Substitutions in an antibody Fv against a phage tail fiber protein

The target is a phage tail fiber protein from Bacillaceae, possibly a single domain of it, whose residues appear without a prefix: MAMTDYLENKVLNAIFKGETYTGPSKFYLTLFTAGPDDTGGGTEVSDSAYVRQEIIFSDIMDGTVSNTNAIEFAPAAVNYGVITHIGIYDSQTGGNLLFYKQLAVPIVAGQSVGVSVQTGELTVSLD

The starting Fv, with its heavy (H:) and light (L:) chains each numbered sequentially, is the initial template: VH: EVQLVESGGGLVQPGGSLRLSCAASGFDIRYEAIHWVRQAPGKGLEWVAGIRALVKETYYADSVKGRFTISADTSKNTAYLQMNSLRAEDTAVYYCARSLLSLYSKMDYWGQGTLVTVSS VL: DIQMTQSPSSLSASVGDRVTITCRASQDVINYLAWYQQKPGKAPKLLISWAASLESGVPSRFSGSGSGTDFTLTISSLQPEDFATYYCQQYFSTLYTFGQGTKVEIK

Folding the sequences together gives this model.
């Protein structure tokens, strides 16, 4: 996954400028129909059934974390659209985009179609 | 195969205490949420408490808050319900049930229940 | 708390009948609604999740519909094994609540 400028600047300031970065207490998986970039942005899903879903990460092993929880988005009430990207936010609403990734295969999520992520399928690595 | 087996039910006097156990097999309770749901004789289902053991979060219905404590021993793959200050209206069959660890989840597997009777 | 109200409390029906059970939430739960079947002396069994998604192994005569505050469970052709009590449950809140139940009896 790609790190955003927001998080990169926090990390670089902590390493090279002696600033403190306090990580979020909770993390949320988000779905996009048009991609964010390093500055954030993109088009997040806006269907009434869509709620950002909590990610509970594993212990860190060799610079890698993965989701310990199976993640299940509600089936779309109307249409999630064509999901091209996923992201990790530090809040259920609003907040800051920390990581994002373009999906290798977009997910078409029309009415009554849900999105799920099995335990261990979402991985974030540094280096 | 996923299984949940409740134990520890019995007869207890009002004001007394009892500890229920929910032994899980076929999955690791660190990665799923465990709930207690009770059913008074001839009545409907009432959710009582839930635990997300991995993140150490517990939830209680107002009717039991302050009297009941849900906990887990992940090394034994077992959840518990400590029931204190028991009242006649706590008489019920107590089921444990599983849901996804994430919030906003339905209960996909249930145990067979253990009967708690609070009576003089 | 989100209150769940089922109607009717009980009904009598014959094998082959179409049975409809309703569930009303006190506030919008979107599609975060499950239906359970419970036979006497047994634990509840999950039938339907997300208001309309049939769980694996559940017969196709069961269907769910609705969103927001009003939900319906339908049994298109009642079978002898379907005489049970049915519960709706919302999971839009971490304080989960069930409806009062609907008992389906043999006429």
């Amino acid at each position: 996954m790609a790190m955003t400028d927001y998080l990169e600047n926090k990390v670089l300031n902590a390493i090279f400028k002696g600033e403190t970065y306090t990580g979020p207490s909770k993390f949320y998986l988000t779905l996009f129909t048009a991609g964010p970039d390093d500055t954030g942005g993109g088009t997040e899903v806006s269907d009434s059934a869509y709620v950002r879903q909590e990610i509970i990460f594993s212990d860190i092993m060799d610079g890698t974390v993965s989701n310990t929880n199976a993640i299940e988005f509600a089936p779309a009430a109307v249409n999630y659209g064509v999901i091209t990207h996923i992201g990790i936010y530090d809040s259920q609403t609003g907040g800051n985009l920390l990581f994002y990734k373009q999906l290798a295969v977009p997910i078409v999520a029309g009415q009554s179609v849900g999105v799920s992520v099995q335990t261990g399928e979402l991985t974030v690595s540094l280096d | 195969e996923v299984q949940l087996v409740e134990s520890g039910g019995g007869l207890v006097q009002p004001g007394g205490s009892l500890r229920l156990s929910c032994a899980a097999s076929g999955f690791d309770i660190r990665y799923e949420a465990i709930h207690w749901v009770r059913q008074a004789p001839g009545k409907g289902l009432e959710w009582v408490a839930g635990i997300r053991a991995l993140v150490k979060e517990t939830y209680y219905a107002d009717s039991v808050k302050g009297r009941f404590t849900i906990s887990a021993d992940t090394s034994k793959n077992t959840a518990y319900l400590q029931m204190n200050s028991l009242r006649a209206e706590d008489t019920a069959v107590y089921y444990c049930a599983r849901s996804l660890l994430s919030l906003y989840s339905k209960m996909d597997y249930w145990g067979q229940g253990t009967l708690v009777t609070v009576s003089s | 708390d989100i209150q769940m109200t089922q109607s009717p409390s009980s009904l009598s029906a014959s094998v082959g009948d179409r049975v409809t059970i309703t569930c009303r939430a006190s506030q919008d739960v979107i599609n975060y609604l499950a239906w359970y079947q419970q036979k006497p002396g047994k634990a509840p069994k999950l039938l339907i999740s997300w208001a309309a998604s049939l769980e694996s192994g559940v017969p196709s005569r069961f269907s769910g519909s609705g969103s927001g505050t009003d939900f319906t469970l339908t049994i298109s052709s009642l079978q002898p094994e379907d005489f049970a009590t049915y519960y709706c449950q919302q999971y839009f809140s971490t304080l989960y609540t069930f409806g009062q139940g609907t008992k389906v009896e043999i006429k």

All structures and binding outcomes here are computed predictions rather than measurements.

1. What follows from changing R to Y at position H:52? Predicted binding is sharply reduced. H:R52 forms a salt bridge with E54, despite lying near the like charge of K26. Neutral tyrosine cannot replace that pairing, which may be why the mutant has no reliably modelled pose.

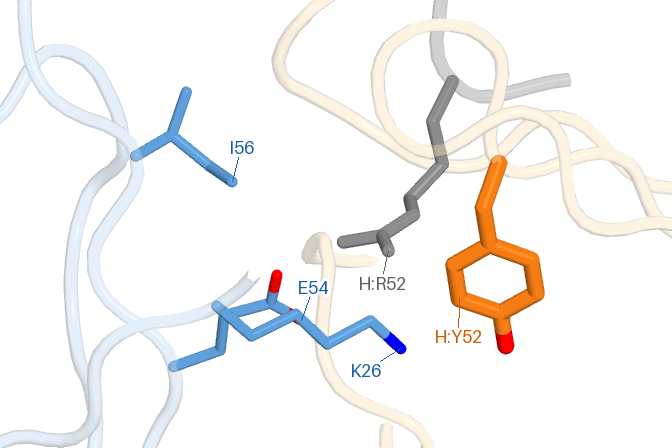
R to Y at H:52 near K26, E54 and I56, with the old side chain gray, the new one orange and target residues blue. Dashes in these pictures mark polar contacts in a single prediction; the text follows the consensus of the predictions, so the two can differ.

2. How does a mutant with L to S at position H:100 and L to W at position H:103 fare? Predicted binding is essentially unchanged. H:L100 rests against E72, whereas serine makes no lasting contact, and either residue at H:103 only grazes E54. Unless the substitutions offset each other, neither leucine seems essential.

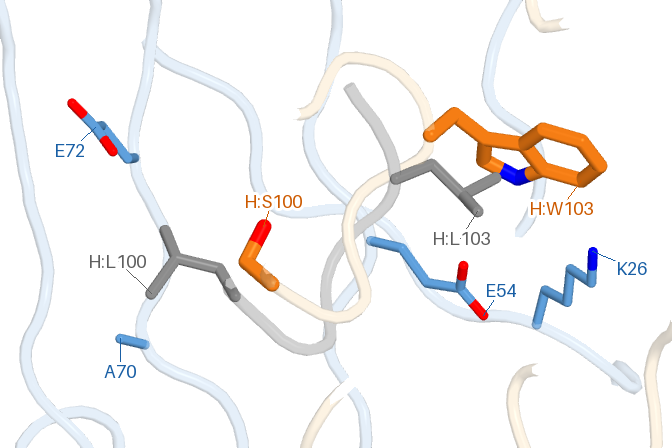
L to S at H:100 and L to W at H:103, with K26, E54, A70 and E72.

3. What about Y to M at position H:104? This mutant is predicted to bind better and becomes the template. Tyrosine brushes Q92, while methionine brushes V51. A flexible, nonpolar chain may suit valine, though such faint contacts explain little.

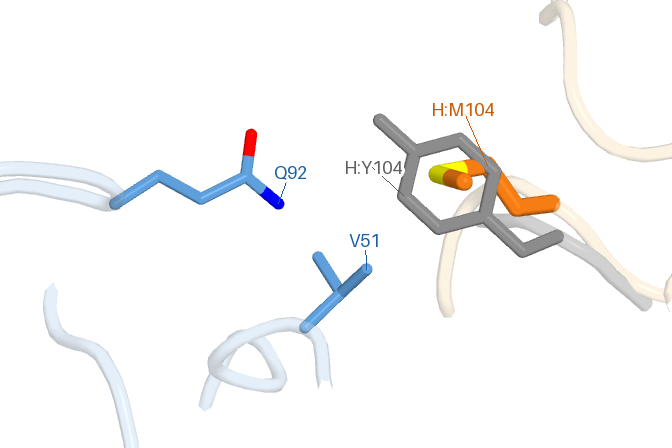
Y to M at H:104, with V51 and Q92.

4. Does L to R at position H:54 make a difference? Predicted binding stays about level, so leucine remains. Arginine preserves leucine's packing on I56 and adds a salt bridge to D59 and a hydrogen bond to the F57 backbone. The cost of stripping water from these polar groups may cancel their benefit.

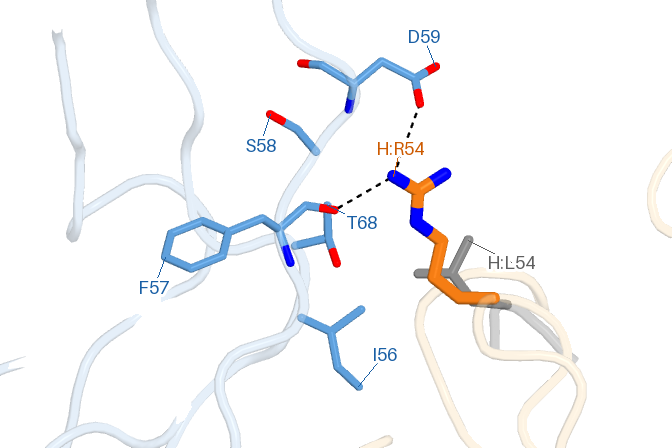
L to R at H:54, with I56, F57, S58, D59 and T68.

5. What happens with Y to A at position L:32? The substitution is expected to reduce affinity greatly. L:Y32 hydrogen-bonds to the A49 backbone and lies against A74. Alanine has neither the hydroxyl nor the reach, and the complex can no longer be modelled with confidence, suggesting that tyrosine is an anchor.

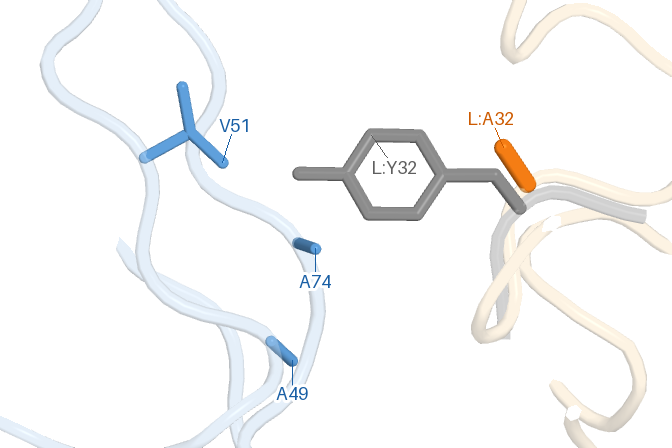
Y to A at L:32, with A49, V51 and A74.

6. What is the effect of Y to A at position H:31 together with R to Q at position H:52? The pair is predicted to bind far worse. Tyrosine's packing on T68 dwindles to alanine's faint contact with T68 and N69, and glutamine only skims E54, with no salt bridge. This fits mutant 1 in suggesting a need for arginine, but either substitution could contribute.

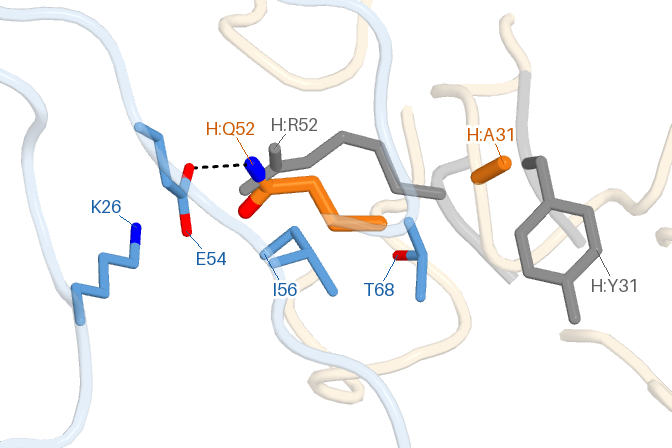
Y to A at H:31 and R to Q at H:52, with K26, E54, I56 and T68.

7. How does W to L at position L:50 turn out? Predicted binding is greatly reduced. Tryptophan covers A74 and P75, while the leucine mutant finds no convincing pose. Aromatic rings pack well against proline, and leucine probably offers too little flat surface.

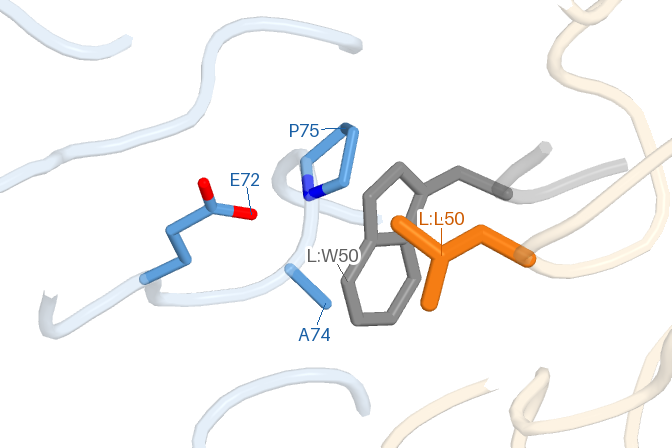
W to L at L:50, with E72, A74 and P75.

8. What comes of I to P at position L:30? It is expected to enhance affinity, and this mutant becomes the template. Both residues sit against S48 and A49, so the contacts do not explain the gain. Proline may stiffen the CDR-L1 loop in a shape that fits the target.

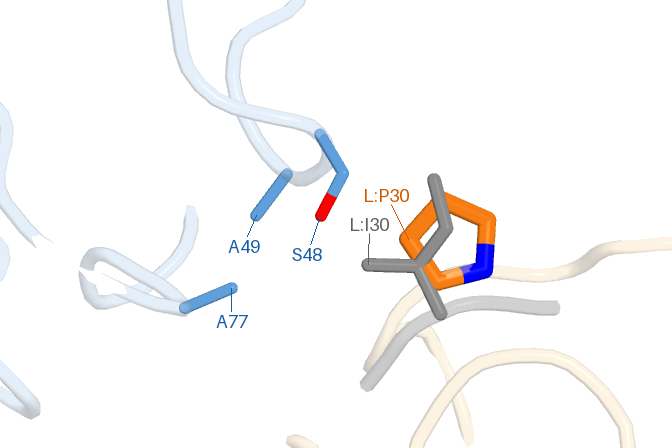
I to P at L:30, with S48, A49 and A77.

9. And P to G at that same position, L:30? The mutant is predicted to bind much worse. Glycine loses the packing on S48 and A49, although L:Y32 picks up a contact with V51. With no side chain and a freer backbone, it plausibly gives up both the surface and the stiffness of proline.

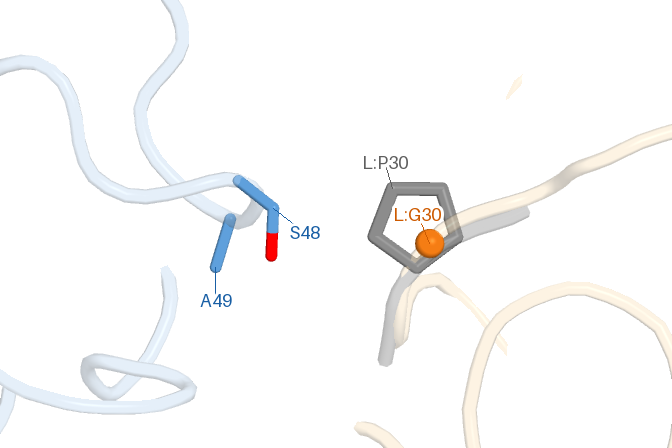
P to G at L:30, with S48 and A49.

10. Where does F to A at position L:92 lead? Predicted binding is reduced. Phenylalanine only just reaches V51, and alanine has no stable contact with the target. Even lightly engaged nonpolar bulk appears useful here, perhaps also as support for neighboring loops.

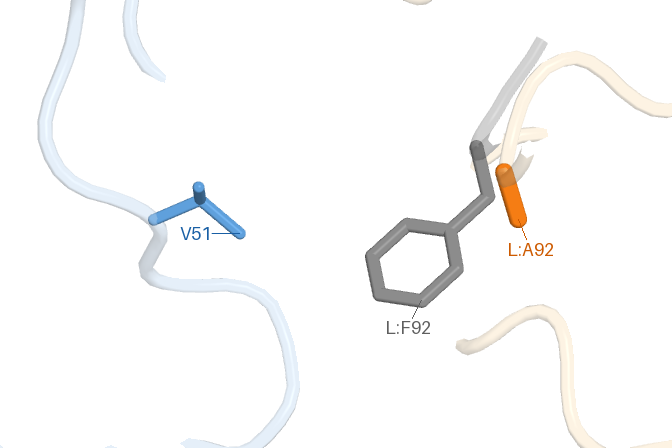
F to A at L:92, with V51.

11. Does S to H at position L:53 alter anything? Predicted binding is about the same, and serine stays. It grazes P75, while histidine makes no persistent contact, so that light touch probably contributes little.

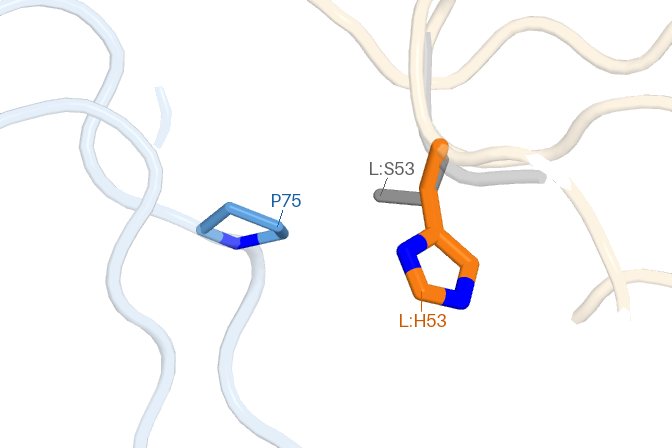
S to H at L:53, with P75.

12. What if M to Y at position H:104 is combined with S to Y at position L:53? The combination is expected to reduce affinity. H:M104, which packs on V51 in the current template, gives way to a tyrosine that just brushes Q92. L:Y53 turns serine's faint touch on P75 into packing and hydrogen-bonds to the S112 backbone. Mutant 3 points to the loss of methionine as the likely cause, but the two effects are not separated here.

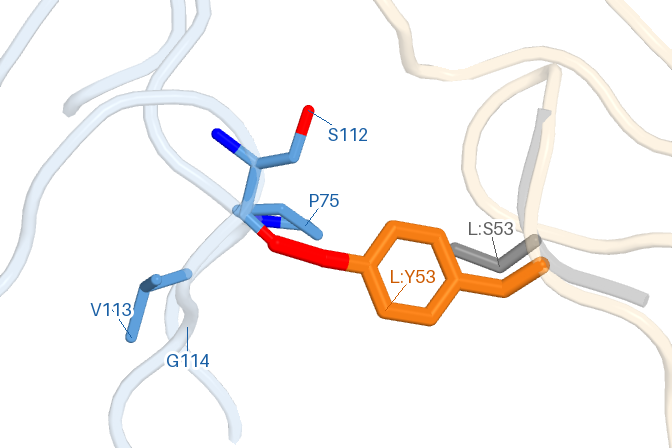
S to Y at L:53, with P75, S112, V113 and G114.

13. How does L to Y at position H:101 compare? This mutant is predicted to bind worse. Leucine nestles against both I56 and N69, whereas tyrosine keeps only I56. The long, flat ring probably fits less well than a compact, branched chain.

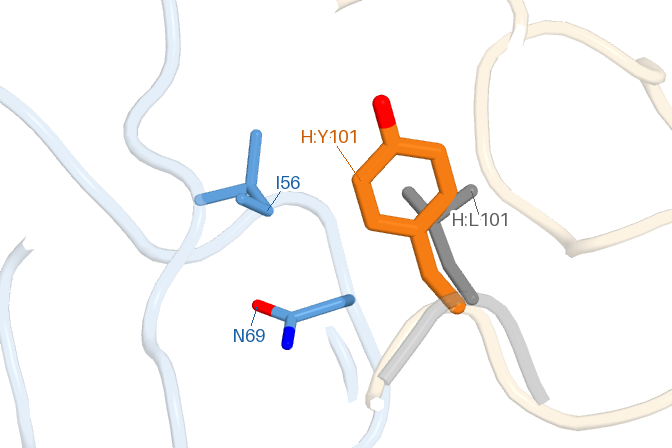
L to Y at H:101, with I56 and N69.

14. What results from V to I at position H:55 with F to W at position L:92? Predicted binding is improved, and both substitutions enter the template. Isoleucine keeps valine's contact with I56, and tryptophan packs against V51, which phenylalanine only brushed. More nonpolar surface is a plausible reason, in keeping with mutant 10, but neither substitution can be credited alone.

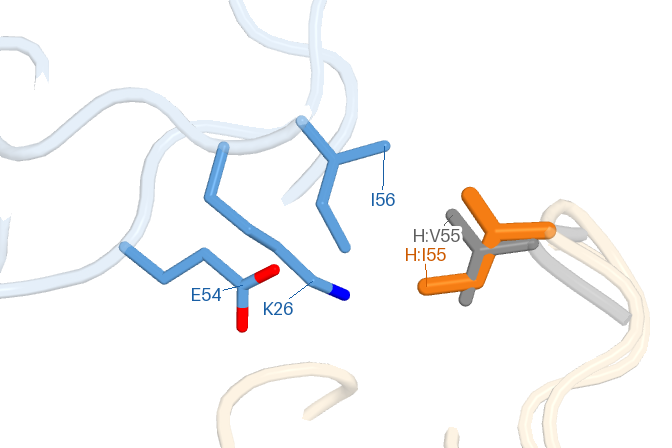
V to I at H:55, with K26, E54 and I56.

15. What do L to K at position H:101 and S to H at position H:102 do together? They are expected to reduce affinity severely. Lysine lies against E72 instead of I56 and N69, and histidine loses serine's hydrogen bond to N69. H:I55 also leaves I56, and H:L100 leaves E72. The new charge and bulk may displace the CDR-H3 loop, though each substitution's share is unknown.

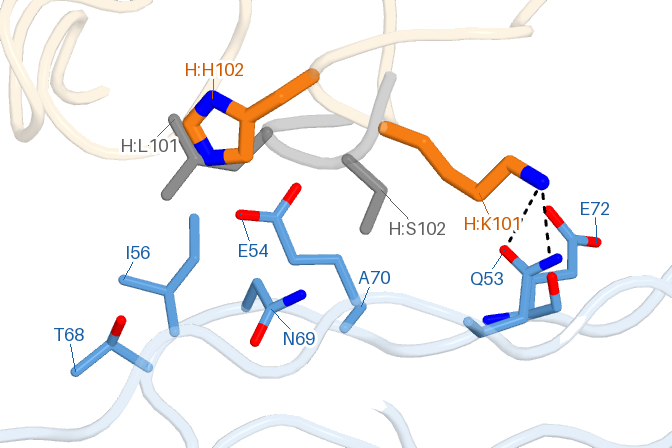
L to K at H:101 and S to H at H:102, with Q53, E54, I56, T68, N69, A70 and E72.

16. What is the outcome of S to R at position L:53? Predicted binding is effectively unchanged, so the template stands. In place of serine's light touch on P75, arginine forms a salt bridge with E72. L:W50 gains packing and a hydrogen bond to E72, while H:L100 loses contact with it. These rearrangements around one glutamate may simply balance out.

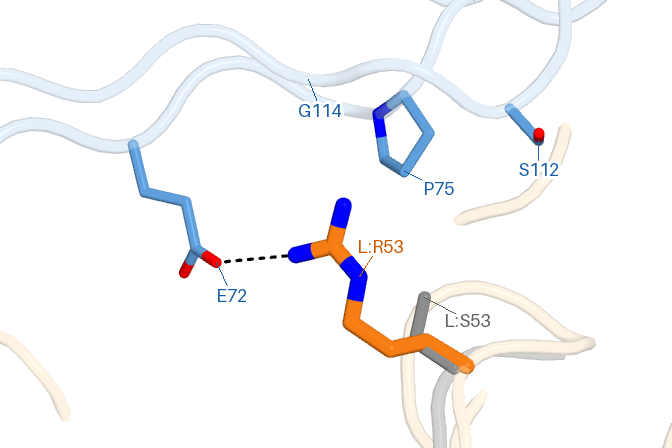
S to R at L:53, with E72, P75, S112 and G114.

The best design is mutant 14, which carries H:I55, H:M104, L:P30 and L:W92 and is predicted to bind far better than the starting Fv, with a confidently modelled interface: VH: EVQLVESGGGLVQPGGSLRLSCAASGFDIRYEAIHWVRQAPGKGLEWVAGIRALIKETYYADSVKGRFTISADTSKNTAYLQMNSLRAEDTAVYYCARSLLSLMSKMDYWGQGTLVTVSS VL: DIQMTQSPSSLSASVGDRVTITCRASQDVPNYLAWYQQKPGKAPKLLISWAASLESGVPSRFSGSGSGTDFTLTISSLQPEDFATYYCQQYWSTLYTFGQGTKVEIK

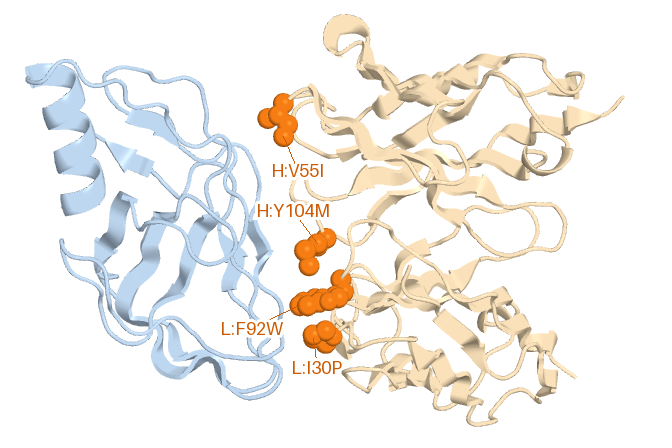
The whole final complex, with the target pale blue, the binder pale orange and side chains that differ from the start as orange spheres.

What does this target want from a binder? The predictions favor arginine at H:52 for E54, tyrosine at L:32 for A49 and A74, and tryptophan at L:50 for A74 and P75. Around these, they favor well-fitted nonpolar side chains: proline at L:30 against S48 and A49, leucine at H:101 against I56 and N69, methionine at H:104 near V51, and, as a pair, isoleucine at H:55 on I56 with tryptophan at L:92 on V51. H:Y31 on T68 and H:S102 on N69 look worth keeping, though neither is changed alone. The salt bridges from H:E57 to K26 and H:K106 to E72, and the hydrogen bond from L:N31 to the P75 backbone, appear in the final model but are untested.

The predictions argue against removing the charge at H:52, shrinking L:30, L:32, L:50 or L:92, and putting tyrosine at H:101 or lysine and histidine together at H:101 and H:102. Extra salt bridges from H:54 or L:53 bring no predicted gain.